Interviewer: The target is part of human myoferlin: IDPFTADAGHTEFTDEVYQNESRYPGGDWKPAEDTYTDANGDKAASPSELTCPPGWEWEDDAWSYDINRAVDEKGWEYGITIPPDHKPKSWVAAEKMYHTHRRRRLVRKRKKDLTQTASSTAR

The starting binder is a nanobody: QVQLQESGGGLVQAGGSLRLSCAVSGIIVSDSILYWYRQAPGKQRELVAIILNDDRIEYADSAKGRFTISRDNTKNTVYLQMDNLKPEDTAVYYCNALDNGAFYWGQGTQVTVSS

The predicted pose of the binder on its target:
Amino acid sequence: IDPFTADAGHTEFTDEVYQNESRYPGGDWKPAEDTYTDANGDKAASPSELTCPPGWEWEDDAWSYDINRAVDEKGWEYGITIPPDHKPKSWVAAEKMYHTHRRRRLVRKRKKDLTQTASSTAR
Amino acid sequence: QVQLQESGGGLVQAGGSLRLSCAVSGIIVSDSILYWYRQAPGKQRELVAIILNDDRIEYADSAKGRFTISRDNTKNTVYLQMDNLKPEDTAVYYCNALDNGAFYWGQGTQVTVSS
Repeated sequence: IDPFTADAGHTEFTDEVYQNESRYPGGDWKPAEDTYTDANGDKAASPSELTCPPGWEWEDDAWSYDINRAVDEKGWEYGITIPPDHKPKSWVAAEKMYHTHRRRRLVRKRKKDLTQTASSTAR
Repeated sequence: QVQLQESGGGLVQAGGSLRLSCAVSGIIVSDSILYWYRQAPGKQRELVAIILNDDRIEYADSAKGRFTISRDNTKNTVYLQMDNLKPEDTAVYYCNALDNGAFYWGQGTQVTVSS
């Protein structure tokens, strides 16, 4: 295996954040109390608050919805919570009236600023 | 105080029927969202059926065409009619209610379907 191929994965990264909505069963979807979360359901920064880390630059011009998952055509997956659980334990692509939670994954690629990596030696 | 008490479970042969009842006190079933859930050994609890306070009804895929949720508002009671039972339906069945923002569980009733 080429050792330089092993380093290629460290120069690109896909950031993710989940947009969450909730409802009373049968009702209209509304932003959840924690509108943006990580994959575990823990509160995370909104896409507008996420800045590219030092040494990186955005490859994608904007955040986009990840539809390459078991989700509906708009990127949503659906779940329910049962007390004492505060988060759904599983998600499905087909909405039912009884689903009380939905989320969709937003992604944005960034790449390492090779100028800044070289700059740590040249600047 | 709110109480939900399930009954009607038991042992039944595959292809048979059972009717579960859930006697409710402390809340009014016509004002509540009512559910049946079940939990088989070693599995996560899963929804079976829901009836909203405006009588809209939905079933989980596993229950469609075989199970019927209903309520009798004069008896303050919720039912689950289970037809064409299969061994896979073996579980503890729970009645529960969502009323005025609070979620209430019954103790459960065992349903066992023999092949």

How does it sit?

Designer: Every structure and binding effect here is computed, not measured. The nanobody rests against target loops. Numbering each chain sequentially, its CDR2 covers target Pro25, Lys96, Met97 and Tyr98, while CDR1 also meets Pro25. CDR3 reaches target Tyr24 and Pro83, and framework side chains gather around target Ile82.

Interviewer: Would the binder's Glu58 to Val mutant be a stronger or weaker candidate?

Designer: Far weaker, the prediction says. Glu58 in CDR2 lies against target Lys96, Met97 and Tyr98 and hydrogen-bonds to the Met97 backbone. Valine's side chain cannot make that bond, which may be why the mutant has no reliable placement.

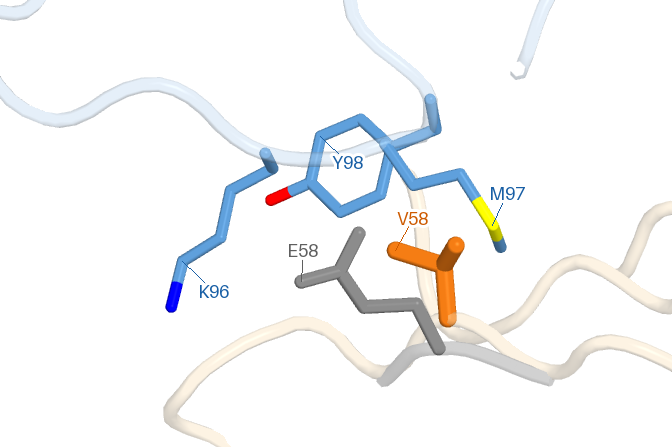
Glu58 to Val overlaid on the earlier pose, with the old side chain gray, the new one orange, and target Lys96, Met97 and Tyr98 blue. Only one of the repeated predictions is pictured each time, with dashes for its possible hydrogen bonds; only those that persist from model to model count as bonds in the text.

Interviewer: Should I expect Ile33 to Phe with Phe103 to Lys to change binding?

Designer: Expect a large change for the worse. Ile33 in CDR1 meets target Pro25, and Phe103 in CDR3 meets target Pro83. The mutant's position is uncertain. Extra bulk at one proline or charge at the other could be responsible.

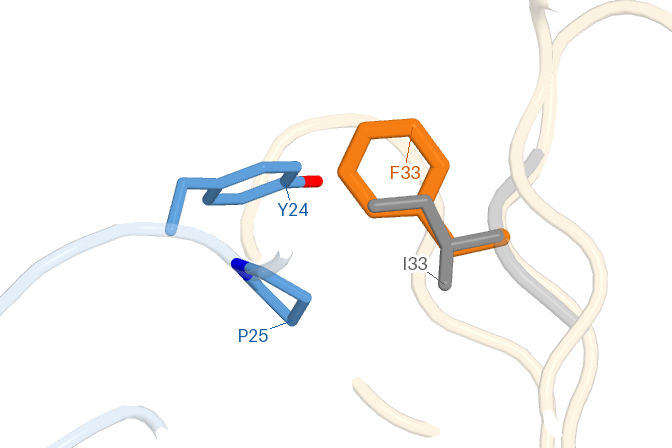
Ile33 to Phe overlaid on the earlier pose, near target Tyr24 and Pro25.

Interviewer: Imagine only Ile33 to Leu and Ile57 to Gly. How would predicted affinity compare?

Designer: It is computed to be far lower, with no dependable pose. Leucine may fit target Pro25 less well, or glycine may loosen CDR2, where Ile57 only grazes target Met97.

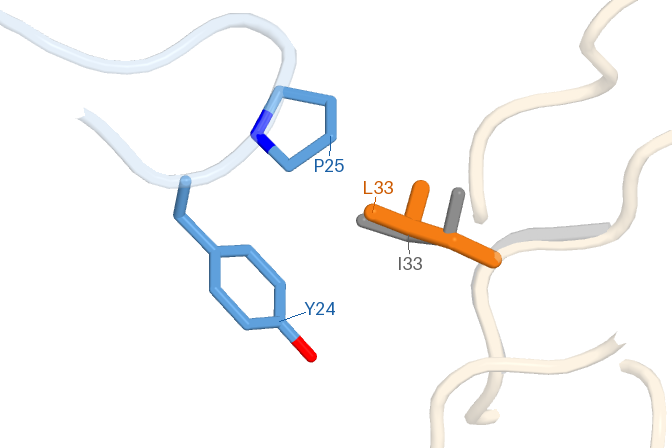
Ile33 to Leu overlaid on the earlier pose, near target Tyr24 and Pro25.

Interviewer: Is Asn53 to Thr with Glu58 to Asp a stronger or weaker candidate?

Designer: Weaker, as modelled, and its placement is unclear. Asn53 in CDR2 has no lasting target contact. Aspartate keeps Glu58's charge but may fall short of the target Met97 backbone, though either mutation could be at fault.

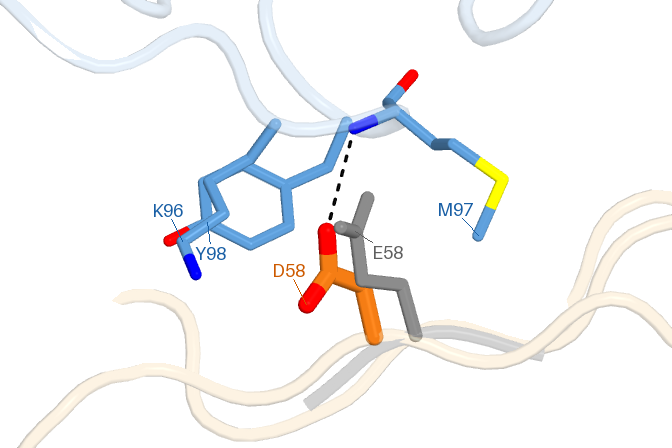
Glu58 to Asp beside target Lys96, Met97 and Tyr98.

Interviewer: Would you expect Leu98 to Ile with Phe103 to Tyr to leave binding intact, or change it?

Designer: Change it for the better, by prediction, so this becomes the current lead. In CDR3, Ile98 keeps leucine's contact with target Tyr24 and adds Pro25, while Tyr103 keeps target Pro83 and adds Tyr24. Fuller packing against these rings plausibly helps, but neither mutation can be credited alone. Elsewhere, binder Arg45 gains contact with target Pro84 and a salt bridge to Asp85, while binder Trp105 leaves target Ile82.

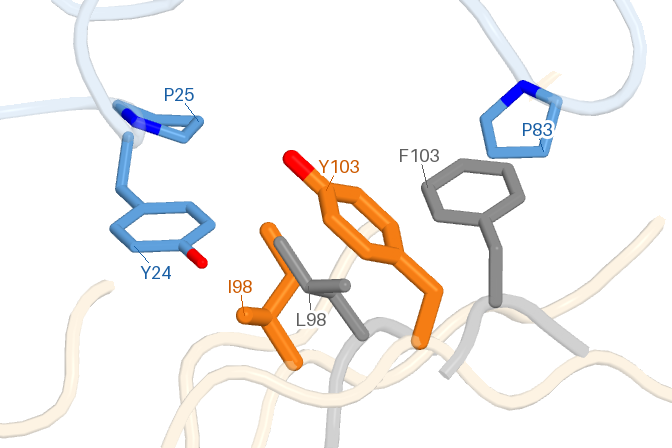
Leu98 to Ile and Phe103 to Tyr beside target Tyr24, Pro25 and Pro83.

Interviewer: Suppose the current lead differs only by Ile57 to Thr. How does it compare?

Designer: Predicted affinity is lower. Either side chain just brushes target Met97. The salt bridge to target Lys96 passes from binder Asp61 to Glu58, and binder Arg45 gains a hydrogen bond to the target Pro83 backbone. None of that clearly explains the decline.

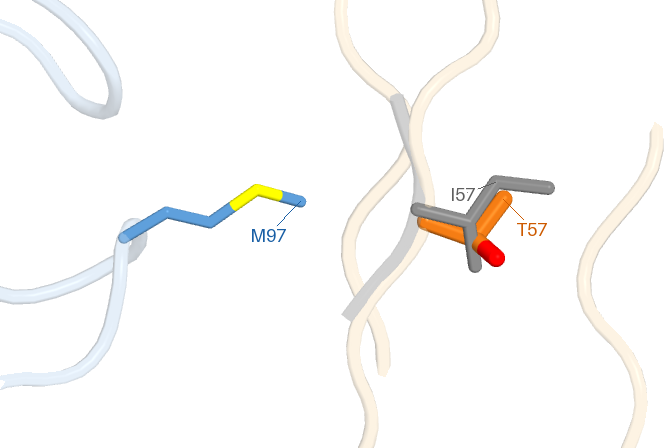
Ile57 to Thr beside target Met97.

Interviewer: Would Ile50 to Ala make a stronger or weaker candidate?

Designer: Much weaker in the modelling. Ile50 in CDR2 spans target Pro25 and Tyr98. Alanine probably leaves a hollow between those rings, and no convincing pose emerges.

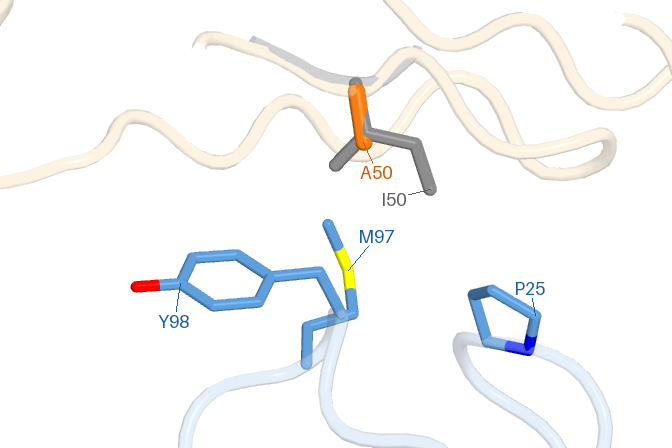
Ile50 to Ala overlaid on the earlier pose, near target Pro25, Met97 and Tyr98.

Interviewer: Should I expect Leu52 to Glu to alter binding?

Designer: Yes, predicted binding is far worse. Leu52 in CDR2 nestles against target Pro25 and Met97, whereas the mutant cannot be placed reliably. Burying a charge against those nonpolar side chains is likely costly.

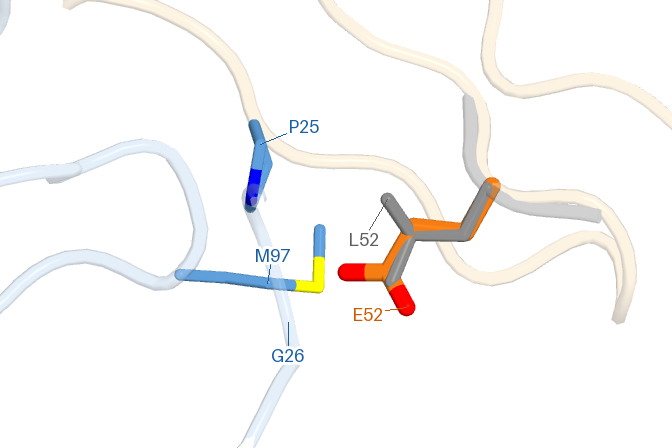
Leu52 to Glu overlaid on the earlier pose, near target Pro25, Gly26 and Met97.

Interviewer: Picture the current lead with just Ile28 to Thr. Where does it stand?

Designer: Computed affinity is roughly unchanged. Neither residue at this CDR1 position steadily touches the target, which probably explains the tolerance. The mutation is not kept.

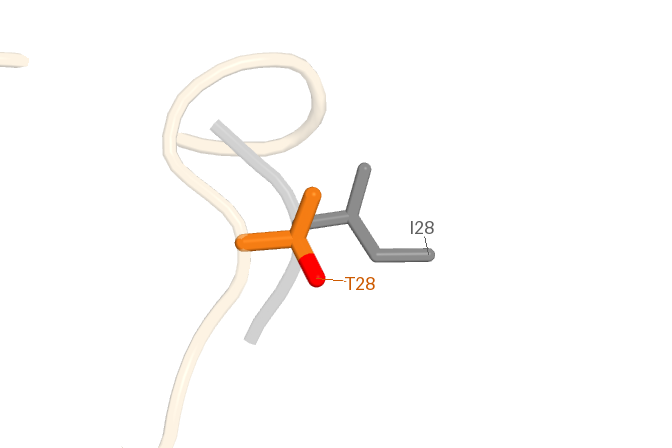
Ile28 to Thr, with no target residue close enough to draw.

Interviewer: Is Glu58 to Val with Tyr103 to Trp stronger or weaker?

Designer: Far weaker by prediction, without a trustworthy pose. Valine again removes the group that bonds to the target Met97 backbone. It was damaging alone in the starting design, so this says little about tryptophan beside target Tyr24 and Pro83.

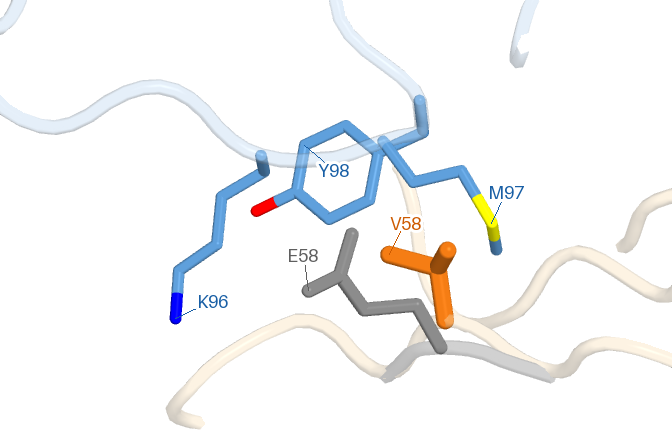
Glu58 to Val overlaid on the earlier pose, near target Lys96, Met97 and Tyr98.

Interviewer: Are Ile57 to Arg and Gly101 to Arg together expected to preserve binding or change it?

Designer: The predicted change is sharply for the worse. Ile57 skims target Met97, and Gly101 in CDR3 skims target Tyr24. Long, charged replacements might disturb either loop, but the mutant's pose is uncertain and such faint contacts settle nothing.

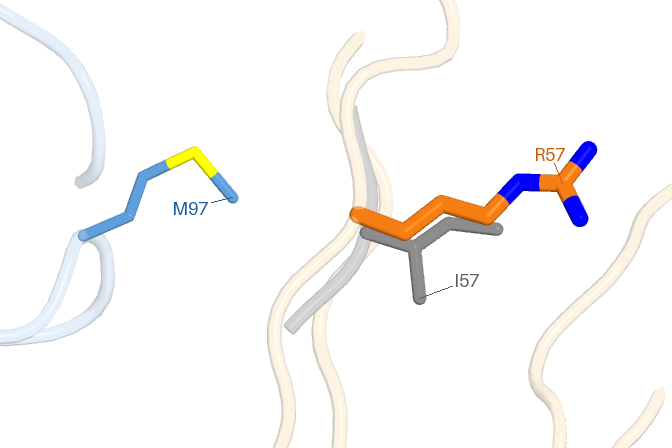
Ile57 to Arg beside target Met97.

Interviewer: Imagine Tyr35 to Gln as the only difference. How does that compare?

Designer: Modelled affinity is higher, and Gln35 joins the current lead. At this CDR1 position, tyrosine grazes target Pro83, while glutamine grazes target Pro25. Binder Trp105 regains target Ile82, and binder Arg45 loses target Ile82, Pro84 and its salt bridge to Asp85. A slimmer side chain may let the framework settle differently, and that salt bridge appears dispensable.

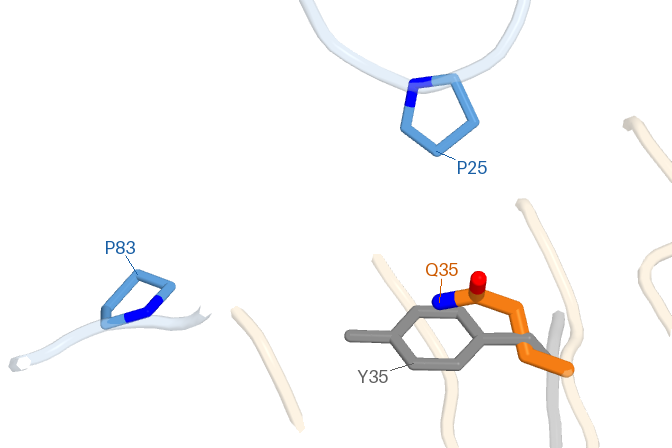
Tyr35 to Gln beside target Pro25 and Pro83.

Interviewer: Would Ile57 to Val with Tyr103 to Ile be a stronger or weaker candidate?

Designer: Much weaker, as computed. Position 57 still only brushes target Met97. Ile103 holds target Pro83 but loses Tyr24, suggesting that the aromatic ring's reach matters. Valine could also contribute.

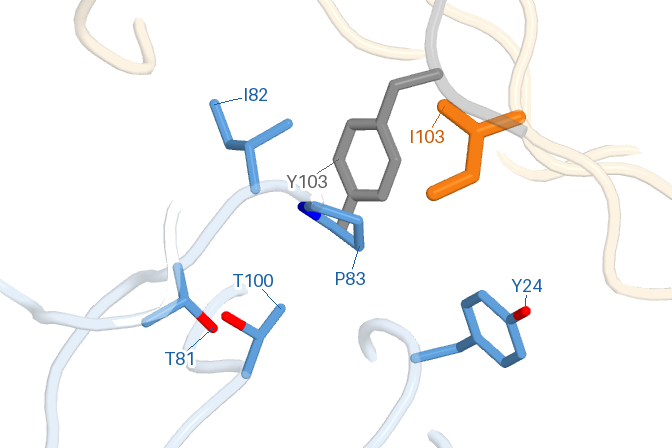
Tyr103 to Ile beside target Tyr24, Thr81, Ile82, Pro83 and Thr100.

Interviewer: Should I expect Gln35 to Trp with Tyr59 to Val to affect binding?

Designer: Expect it to worsen greatly. Gln35 lightly touches target Pro25, as Tyr59 in CDR2 does target Tyr98. The mutant has no clear placement. Tryptophan might crowd the interface, or valine might undermine the shape of CDR2.

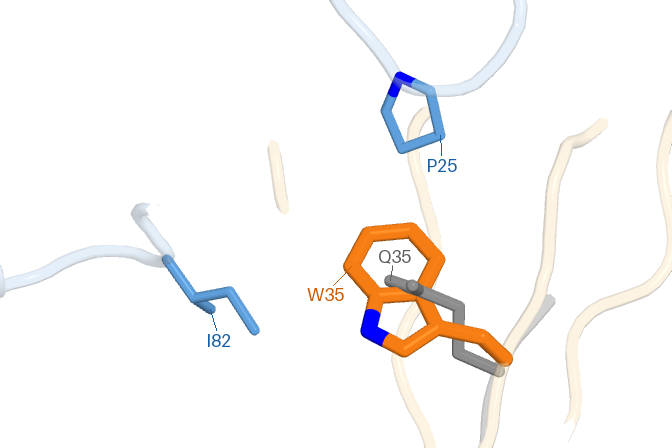
Gln35 to Trp beside target Pro25 and Ile82.

Interviewer: Take the current lead with Ile50 to Val and Asn100 to Arg. How does it compare?

Designer: Predicted affinity is higher, and both mutations carry forward. Val50 keeps target Tyr98 but gives up Pro25, while position 100 in CDR3 has no stable contact before or after. The contacts do not explain the gain or say which mutation supplies it. Valine apparently retains enough bulk where alanine does not.

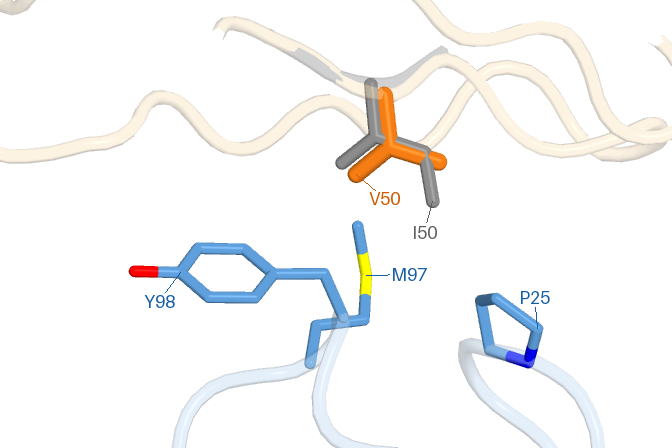
Ile50 to Val beside target Pro25, Met97 and Tyr98.

Interviewer: Is the Arg56 to Ile mutant stronger or weaker?

Designer: Far weaker, according to the prediction. Arg56 in CDR2 lies against target Met97, which isoleucine hardly reaches. The binder shifts, its Leu47 losing target Ile80 and its Asp61 losing the salt bridge to target Lys96. Arginine's long side chain may help hold the orientation.

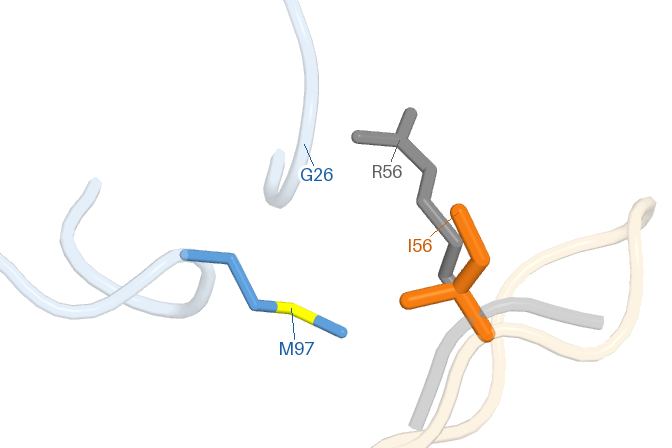
Arg56 to Ile beside target Gly26 and Met97.

Interviewer: On the current lead, should I expect Ile57 to Thr to leave binding intact, or change it?

Designer: Leave it about intact, as modelled, and it is not adopted. Both residues merely graze target Met97. The same mutation hurt an earlier lead, so its effect seems to depend on the surrounding sequence.

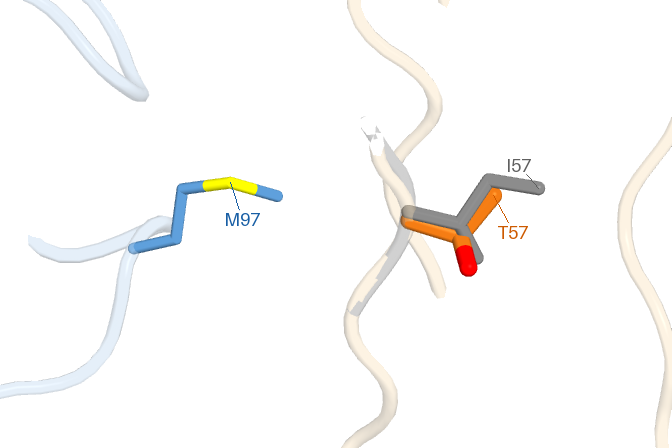
Ile57 to Thr beside target Met97.

Interviewer: Which design is best overall?

Designer: The one combining Tyr35 to Gln, Ile50 to Val, Leu98 to Ile, Asn100 to Arg and Phe103 to Tyr. It is predicted to bind far better than the start, with a confidently modelled interface.

Its sequence is: QVQLQESGGGLVQAGGSLRLSCAVSGIIVSDSILQWYRQAPGKQRELVAVILNDDRIEYADSAKGRFTISRDNTKNTVYLQMDNLKPEDTAVYYCNAIDRGAYYWGQGTQVTVSS

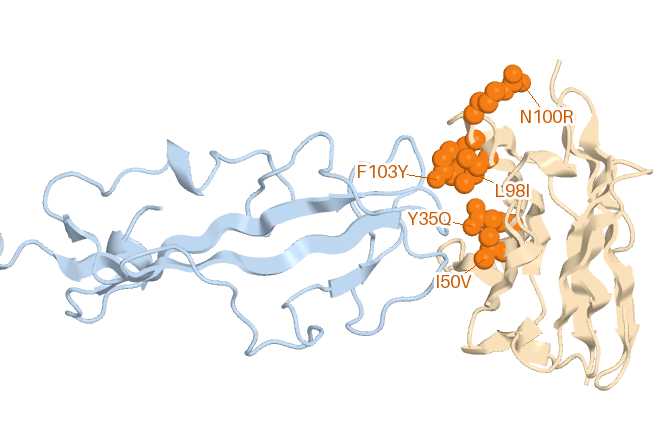
The final complex, with the target pale blue, the binder pale orange, and side chains that differ from the start as orange spheres.

Interviewer: What does this target want from a binder?

Designer: The predictions favor close, largely nonpolar packing on its loops. Around target Pro25, Met97 and Tyr98, that means aliphatic side chains at binder positions 33, 50 and 52. Alongside them, they favor a long Arg56 against target Met97 and a Glu58 that bonds to its backbone, with binder Asp61 pairing with target Lys96.

In CDR3, they favor Ile98 against target Tyr24 and Pro25, together with an aromatic Tyr103 against target Pro83, although that tyrosine's contact with target Tyr24 is not evident in the final design. Binder Tyr37 and Trp105 cover target Ile82, and binder Leu47 meets target Ile80 and Tyr98, but no mutant tests those framework positions.

On the binder, the predictions argue against a negative charge at 52, a tiny side chain at 50, shorter ones at 56 or 58, and probably a bulky ring at 35, where glutamine does better. They also suggest caution at 57, which can matter even though it scarcely touches the target.